Designing a nanobody against a Levilactobacillus DUF4822 domain-containing protein

The site on this Levilactobacillus DUF4822 domain-containing protein poses a mixed chemical problem. Its strands and loops set acidic and basic side chains among aromatic and aliphatic ones, so a binder has to cover greasy surface while finding partners for the polar groups it takes out of water. All structures and outcomes here come from computation, and none is measured in an experiment.

The target sequence, which may be one domain of the protein: MFKKWLVVLTASLSIGAVGICAQPQQSAQAQSVYRKVPKAYRGTWTLRSPKYDRGEKLVVHARSVKSYVFRFKGKKLGVHVGKHNRYVTVFQIHKGKQVGENYNLKRSHYKHHKALKVSYDTQVEYFTK

The starting nanobody: QWQLVESGGGLVQAGGSLRLSCTASGRIDYKNPMGWYRQTAGNEREWVAYIAGYRFTNYADSVKGRFTISRDNAKNTVYLQMNSLKPEDTAVYYCAAGSRPPPDFLDPDDYDSWGQGTPVTVSS

Predicted structure:
């Protein structure tokens, strides 16, 4: 029995085999490993909410996003910059394709301090400097 | 390194449920990432689920909404609750543990320890 994800990979033949250079979505995903996290998001941020993990670090560089729970870098880090740098989505890349969830970074405030709001699946975390 | 032992595998009809357990020989705490993988004959290991910290979970698209990973650090154990099982879920299921988050959840070389596997068969 063939697995769903194998069929999805081959079902992007409209993207891959037939017109790989002409398929905008594959081109945009392929470019995600070259995009840089904007400077406003970079630095070392400290987890403030939720309480269980308070004090843990999120370290953001141009091509590296590392925390106590994930560590994406280089060609295994995908980056999408939202309109007017209002948010940045980071995700894991495996063999040129996104795997797993999006991790959305949004500049925000937490109890009147400048913060990164990090959203993924059903979770929301706030980090401050 | 930890020694990891999986249990809970077996034969189940499509639509059924199983709960897999993976118990470590030494202490596992919230900073130790753990994952579940599965493998069919002649194929590479496929990532299924990942847990790190207290609540950071992530799932392969093929199992999201049906499988739940959880941990009980007092028992040095991670679980995989598998609901709404399908024949394509048939595989040997392995757990893995690491001292730090891997750069790639799907890369088995990035984990420090692996179990020996527990077979799961889902019949139609």
């Amino acid at each position: 029995m063939f697995k769903k994800w194998l069929v999805v990979l081959t079902a992007s033949l409209s993207i891959g085999a037939v017109g790989i250079c002409a398929q905008p979505q594959q081109s945009a995903q392929a470019q995600s490993v070259y995009r840089k996290v904007p400077k406003a998001y970079r630095g070392t941020w400290t987890l403030r909410s939720p309480k269980y993990d308070r004090g843990e670090k999120l370290v953001v560089h141009a091509r590296s996003v590392k925390s106590y729970v994930f560590r994406f870098k280089g060609k295994k880090l995908g980056v999408h910059v939202g309109k007017h740098n209002r948010y940045v989505t980071v995700f894991q890349i495996h063999k040129g394709k996104q795997v797993g969830e999006n991790y959305n970074l949004k500049r925000s405030h937490y109890k009147h301090h400048k913060a990164l709001k990090v959203s993924y699946d059903t979770q929301v975390e706030y980090f401050t400097k | 390194q930890w020694q990891l032992v999986e249990s809970g595998g077996g034969l189940v009809q499509a639509g059924g449920s199983l709960r897999l357990s993976c118990t470590a020989s030494g202490r596992i705490d919230y900073k130790n990432p753990m994952g579940w993988y599965r493998q069919t004959a002649g194929n590479e290991r496929e990532w299924v689920a990942y847990i790190a910290g207290y609540r950071f979970t992530n799932y392969a698209d093929s199992v999201k909404g049906r499988f739940t990973i959880s941990r009980d650090n007092a028992k040095n154990t991670v679980y995989l609750q598998m609901n709404s099982l399908k024949p394509e879920d048939t595989a040997v299921y392995y757990c893995a543990a690491g001292s730090r988050p891997p750069p790639d959840f799907l890369d088995p070389d990035d984990y420090d320890s692996w179990g020996q596997g527990t077979p799961v068969t889902v019949s139609s």

Numbering is sequential along each chain and follows no antibody scheme. Each round mutates the template, the best design so far. Mutated residues always belong to the binder, and the partners they touch to the target.

1. Asp104 goes to Trp and Phe105 to Asn, both in CDR3. The aspartate forms a salt bridge with Lys76 and hydrogen bonds with Gln92 and His94, while the phenylalanine rests against Phe72 and Gln92. Predicted binding is about the same, and the template stays. The pose shifts: Trp104 lies across Ser64, Lys66 and Arg71 through Lys73, and Asn105 bonds to the backbone of Arg71 and Lys73. The new contacts probably offset the old ones.

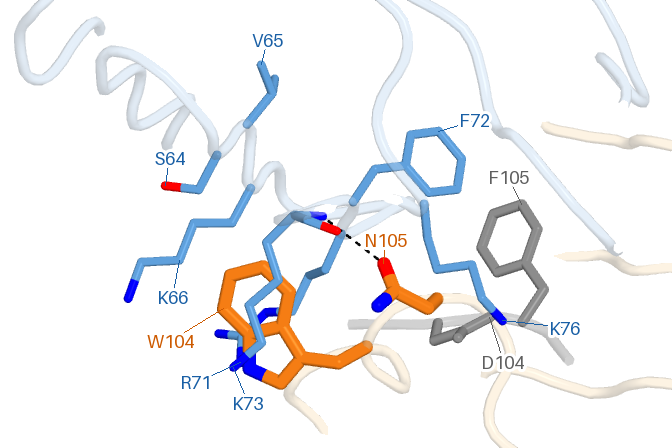
Asp104 to Trp and Phe105 to Asn near target Arg71, Phe72 and Lys73, with the old binder overlaid on the new pose, old side chains gray, new ones orange and target residues blue. Each close-up shows one of several predicted models, with close polar atoms joined by dashes; a bond that most other predictions lack is treated as absent in the text.

2. Tyr30 to Lys changes a CDR1 residue that hydrogen-bonds to Glu56, and Asp104 to Leu changes the partner of Lys76, Gln92 and His94. The modelled interaction gets weaker. Lys30 pairs with Asp53, but binder Lys31 loses its salt bridge to Glu56, and Leu104 only grazes Arg71 and Phe72. Leucine cannot replace the aspartate's polar bonds, which is a plausible part of the cost.

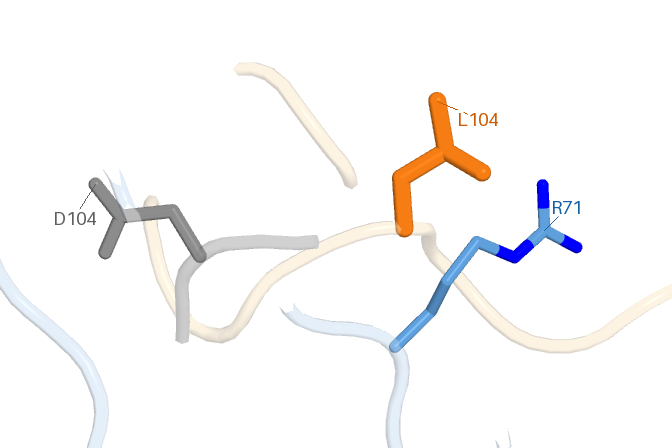
Asp104 to Leu beside target Arg71, with the old binder overlaid on the new pose.

3. Asn58 goes to His in CDR2, and Asp107 to Trp in CDR3. The asparagine sits against Gly100 and Glu101, bonding to the Glu101 backbone and to Tyr103, while the aspartate pairs with Lys76. This is predicted to weaken binding greatly. No reliable placement of the binder emerges, so there are no new contacts to explain the result.

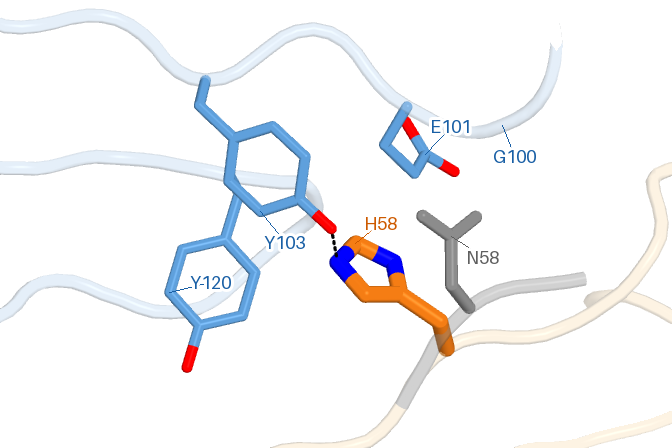
Asn58 to His with target Gly100, Glu101, Tyr103 and Tyr120.

4. Within CDR3, Pro102 goes to Gly and Asp104 to Glu. The proline just brushes Arg71, and the aspartate engages Lys76, Gln92 and His94. The pair is expected to hurt. Glu104 keeps the salt bridge but not the hydrogen bonds to Gln92 and His94. Gly102 gains a backbone bond to Tyr68, while binder Pro101 lets go of Val69, Phe70 and Arg71. A longer acid and a more flexible backbone may put the loop out of register.

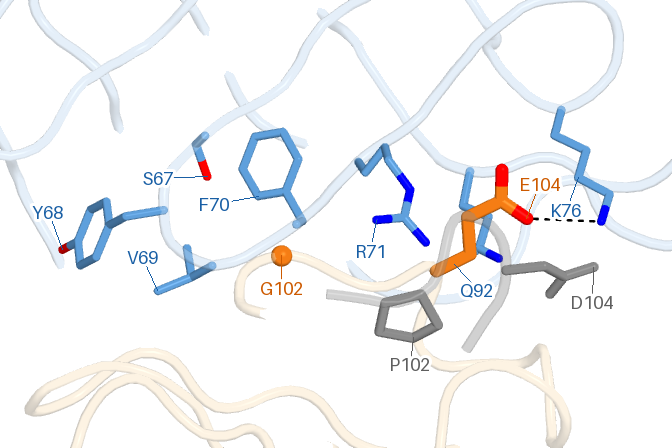
Pro102 to Gly and Asp104 to Glu with target Tyr68, Arg71, Lys76 and Gln92.

5. In CDR2, Tyr50 goes to Trp and Gly53 to Met. The tyrosine hydrogen-bonds to the Val69 backbone, and the glycine lightly touches Tyr68 and Val69. The modelled interaction gets much weaker, and the binder's position becomes uncertain. Both replacements are larger, so crowding against this target loop is possible, though no contacts confirm it.

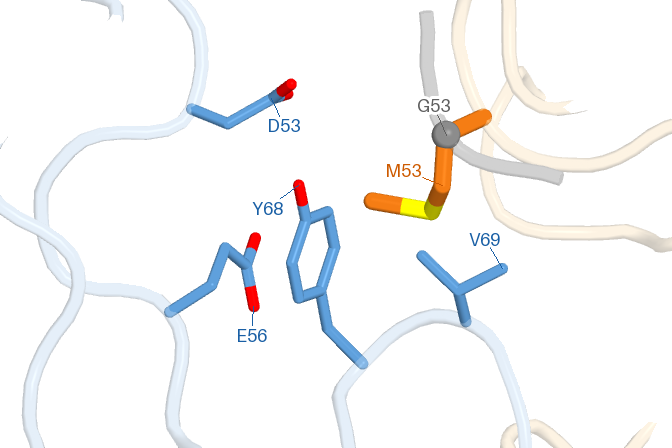
Gly53 to Met with target Asp53, Glu56, Tyr68 and Val69.

6. Phe56 to Tyr alters a CDR2 ring lying on Val69, Phe70, Tyr103 and Tyr120, and Pro103 to Gln alters a CDR3 contact with Arg71. Together they are predicted to strengthen binding, and both enter the template. Each new residue keeps the old partners. Nearby, binder Pro101 gains Tyr68, and binder Pro102 forms a backbone-to-backbone hydrogen bond with Arg71. Removing a proline may let CDR3 settle against the strand, although the two mutations cannot be separated.

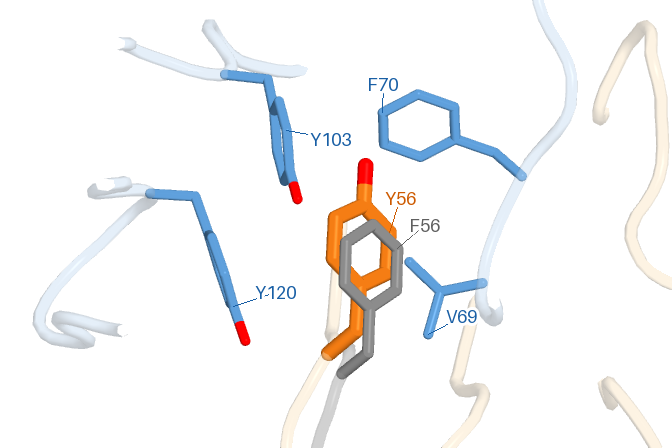
Phe56 to Tyr among target Val69, Phe70, Tyr103 and Tyr120.

7. Tyr30, now resting on Glu56, goes to Arg, and Phe105, against Phe72 and Gln92, goes to Asn. The combination is expected to hurt badly. Arg30 makes salt bridges with Asp53 and Glu56, but Asn105 scarcely reaches Gln92, and the contacts just gained by binder Pro101 and Pro102 disappear. The phenyl ring may brace the loop. Asn105 is tolerated in round 1, but there it comes with Trp104 and a different pose.

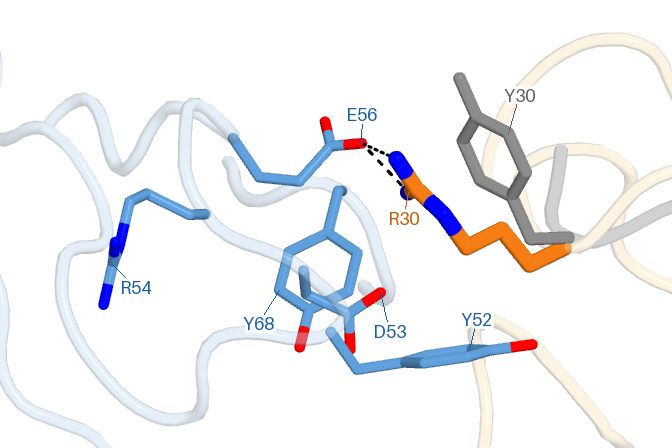
Tyr30 to Arg with target Asp53, Glu56 and Tyr68.

8. Ala52 to Leu enlarges a CDR2 residue touching Val69, and Gln103 to Trp enlarges one lying on Arg71. Binding is predicted to weaken sharply, with no dependable arrangement of the complex. Either position may lack room for the extra bulk, but that remains a guess.

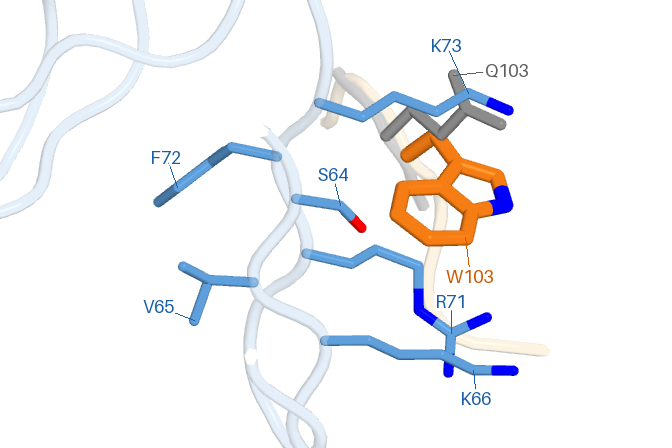
Gln103 to Trp with target Lys66, Arg71, Phe72 and Lys73.

9. Tyr54, a CDR2 residue against target Tyr52, goes to Ile, and Phe105, on Phe72 and Gln92, goes to Tyr. The modelled interaction weakens. Ile54 still touches Tyr52, while Tyr105 bonds to the Gly100 backbone and leaves Phe72. Accommodating the hydroxyl may draw the ring from its nonpolar seat, though the isoleucine could also contribute.

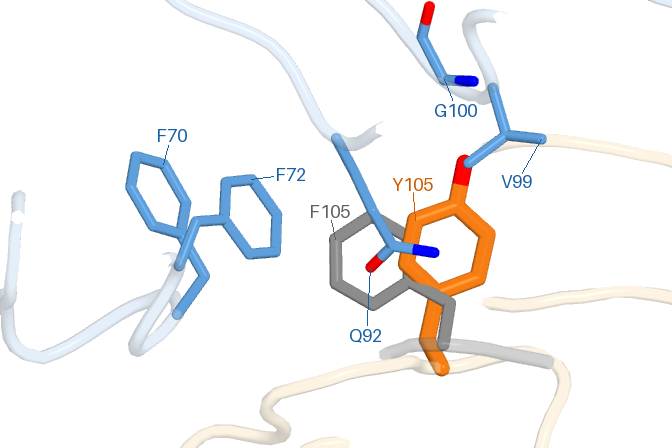
Phe105 to Tyr with target Phe72, Gln92 and Gly100.

10. Tyr54 goes to Leu and Tyr56 to Asp. The first ring touches target Tyr52, and the second covers Val69, Phe70, Tyr103 and Tyr120. The change is expected to help, and both mutations are carried forward. The pose shifts, bringing Leu54 onto Gln123 and letting Asp56 hydrogen-bond to Tyr103. Yet Asp56 also sits near the like-charged Glu101, and binder Tyr50 and Ala52 lose Val69, so the local contacts do not readily explain the gain. It may come from the new seating, in which binder Phe105 lies against Val69, Phe70 and Phe72.

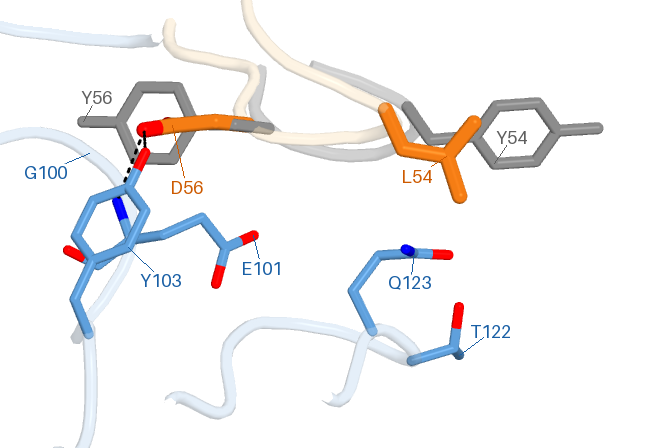
Tyr54 to Leu and Tyr56 to Asp with target Glu101, Tyr103 and Gln123, the old binder overlaid on the new pose.

11. Gln103 goes to Trp and Asp104 to Ser. The glutamine lies on Arg71, while the aspartate touches Lys76 and bonds to Gln92 and His94. Predicted binding becomes far weaker, and the binder cannot be placed with confidence. Serine is probably too short to span the aspartate's partners, and Trp103, shared with round 8, is also suspect.

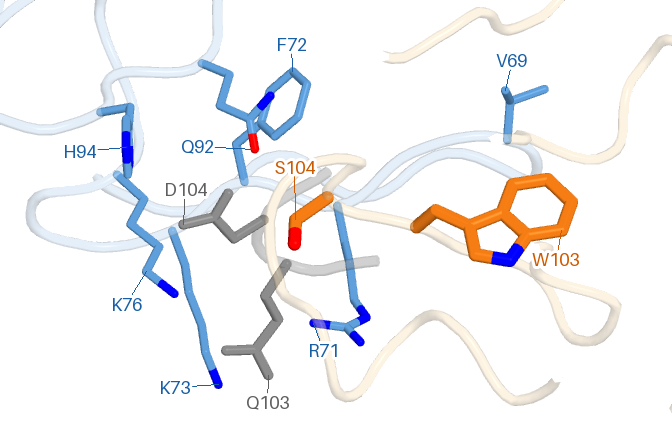
Gln103 to Trp and Asp104 to Ser with target Arg71, Lys76, Gln92 and His94.

12. Lys31 to Asn changes a CDR1 residue that pairs with Glu56 and leans on Tyr68. Pro101 to Glu changes one that lies along Tyr68 through Arg71. These are expected to hurt a great deal, and the complex has no well-defined geometry. Removing a salt bridge and putting a carboxylate on largely nonpolar surface could each be costly.

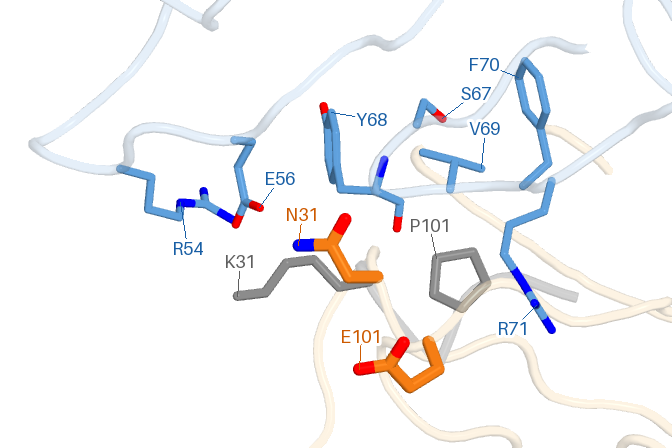
Lys31 to Asn and Pro101 to Glu with target Glu56 and Tyr68 through Arg71, the variant overlaid on the earlier pose.

13. Lys31 goes to Val, as does Phe105. The lysine's partners are Glu56 and Tyr68, and the ring's are Val69, Phe70 and Phe72. The modelled interaction gets far weaker, leaving no trustworthy contacts to inspect. Valine has neither the lysine's charge nor the ring's reach, so both sites may suffer.

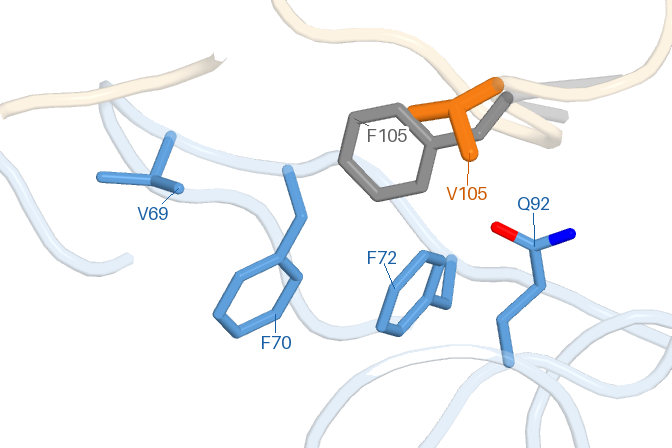
Phe105 to Val with target Val69, Phe70, Phe72 and Gln92.

14. Tyr30, which in this pose lies on Tyr68, goes to His, and Phe105, on Val69, Phe70 and Phe72, goes to Tyr. This is predicted to weaken binding markedly. His30 only skims Asp53 and Tyr68. Tyr105 keeps Phe72 and the bond from its backbone to Gln92 but loses Val69 and Phe70, and binder Leu54 comes off Gln123. Poorer packing across all three CDRs is the likely cause.

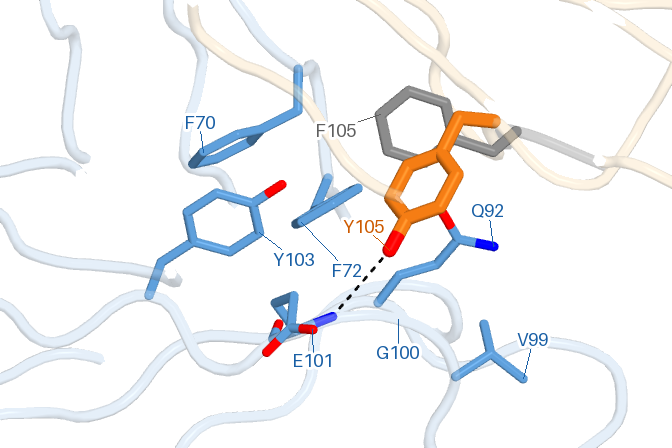
Phe105 to Tyr with target Phe70, Phe72, Gln92 and Tyr103.

15. Asn58, now only in glancing contact with Val99 and Gly100, goes to Trp, and Pro102, whose backbone bonds to that of Arg71, goes to Tyr. The pair is expected to hurt severely, and no convincing pose results. The proline may hold the loop in shape, as round 4 also suggests, or the tryptophan may not fit.

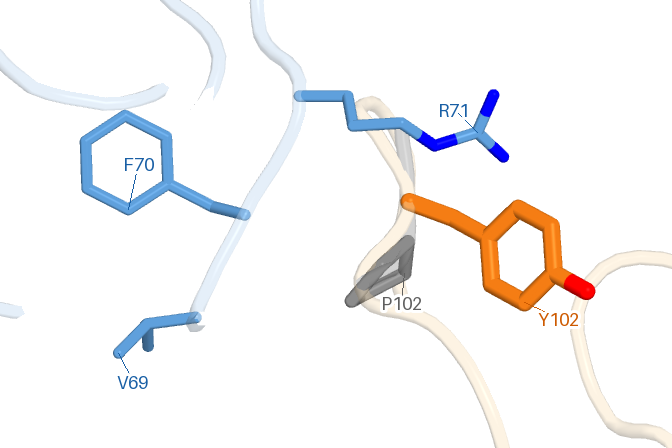
Pro102 to Tyr with target Val69, Phe70 and Arg71, the variant overlaid on the earlier pose.

The best design is the one from round 10. It differs from the start by Tyr54 to Leu, Phe56 to Asp (by way of Tyr) and Pro103 to Gln. Its predicted binding is much stronger than the starting nanobody's, though the interface is modelled with only moderate confidence.

The final sequence: QWQLVESGGGLVQAGGSLRLSCTASGRIDYKNPMGWYRQTAGNEREWVAYIAGLRDTNYADSVKGRFTISRDNAKNTVYLQMNSLKPEDTAVYYCAAGSRPPQDFLDPDDYDSWGQGTPVTVSS

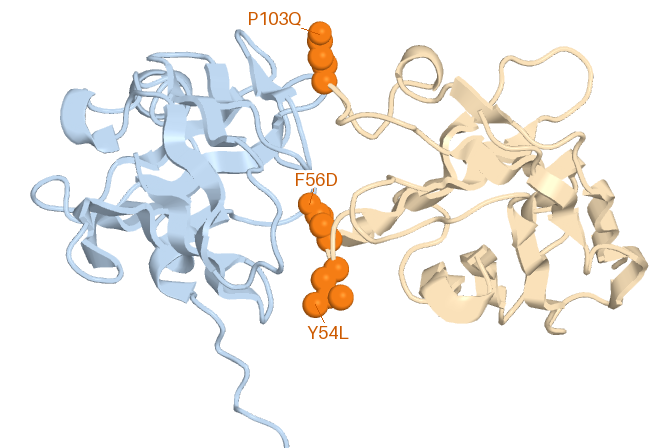
The whole final complex, with the target pale blue, the binder pale orange and the side chains that differ from the start as orange spheres.

Because every round changes two residues, what this target wants at any one position is an inference. The predictions favor a CDR3 that follows target Tyr68 through Phe72, with Pro101 supplying nonpolar contact, Pro102 bonding to the Arg71 backbone and Gln103 lying on Arg71. They favor a short acid at binder position 104 to meet Gln92 and His94, and a plain phenyl ring at 105, while the unmutated Leu106 covers His94 and Val99. In CDR1 they favor Tyr30 against Tyr68 and a positive Lys31 opposite Glu56. CDR2 can give up aromatic rings, with Leu54 and Asp56 favored together.

The changes to avoid, on these predictions, are added bulk at binder positions 50, 52, 53 and 58, tryptophan at 103, replacement of Pro101 or Pro102, and even conservative swaps such as Glu104 or Tyr105. New salt bridges do not appear to make up for disturbing the fit of CDR3.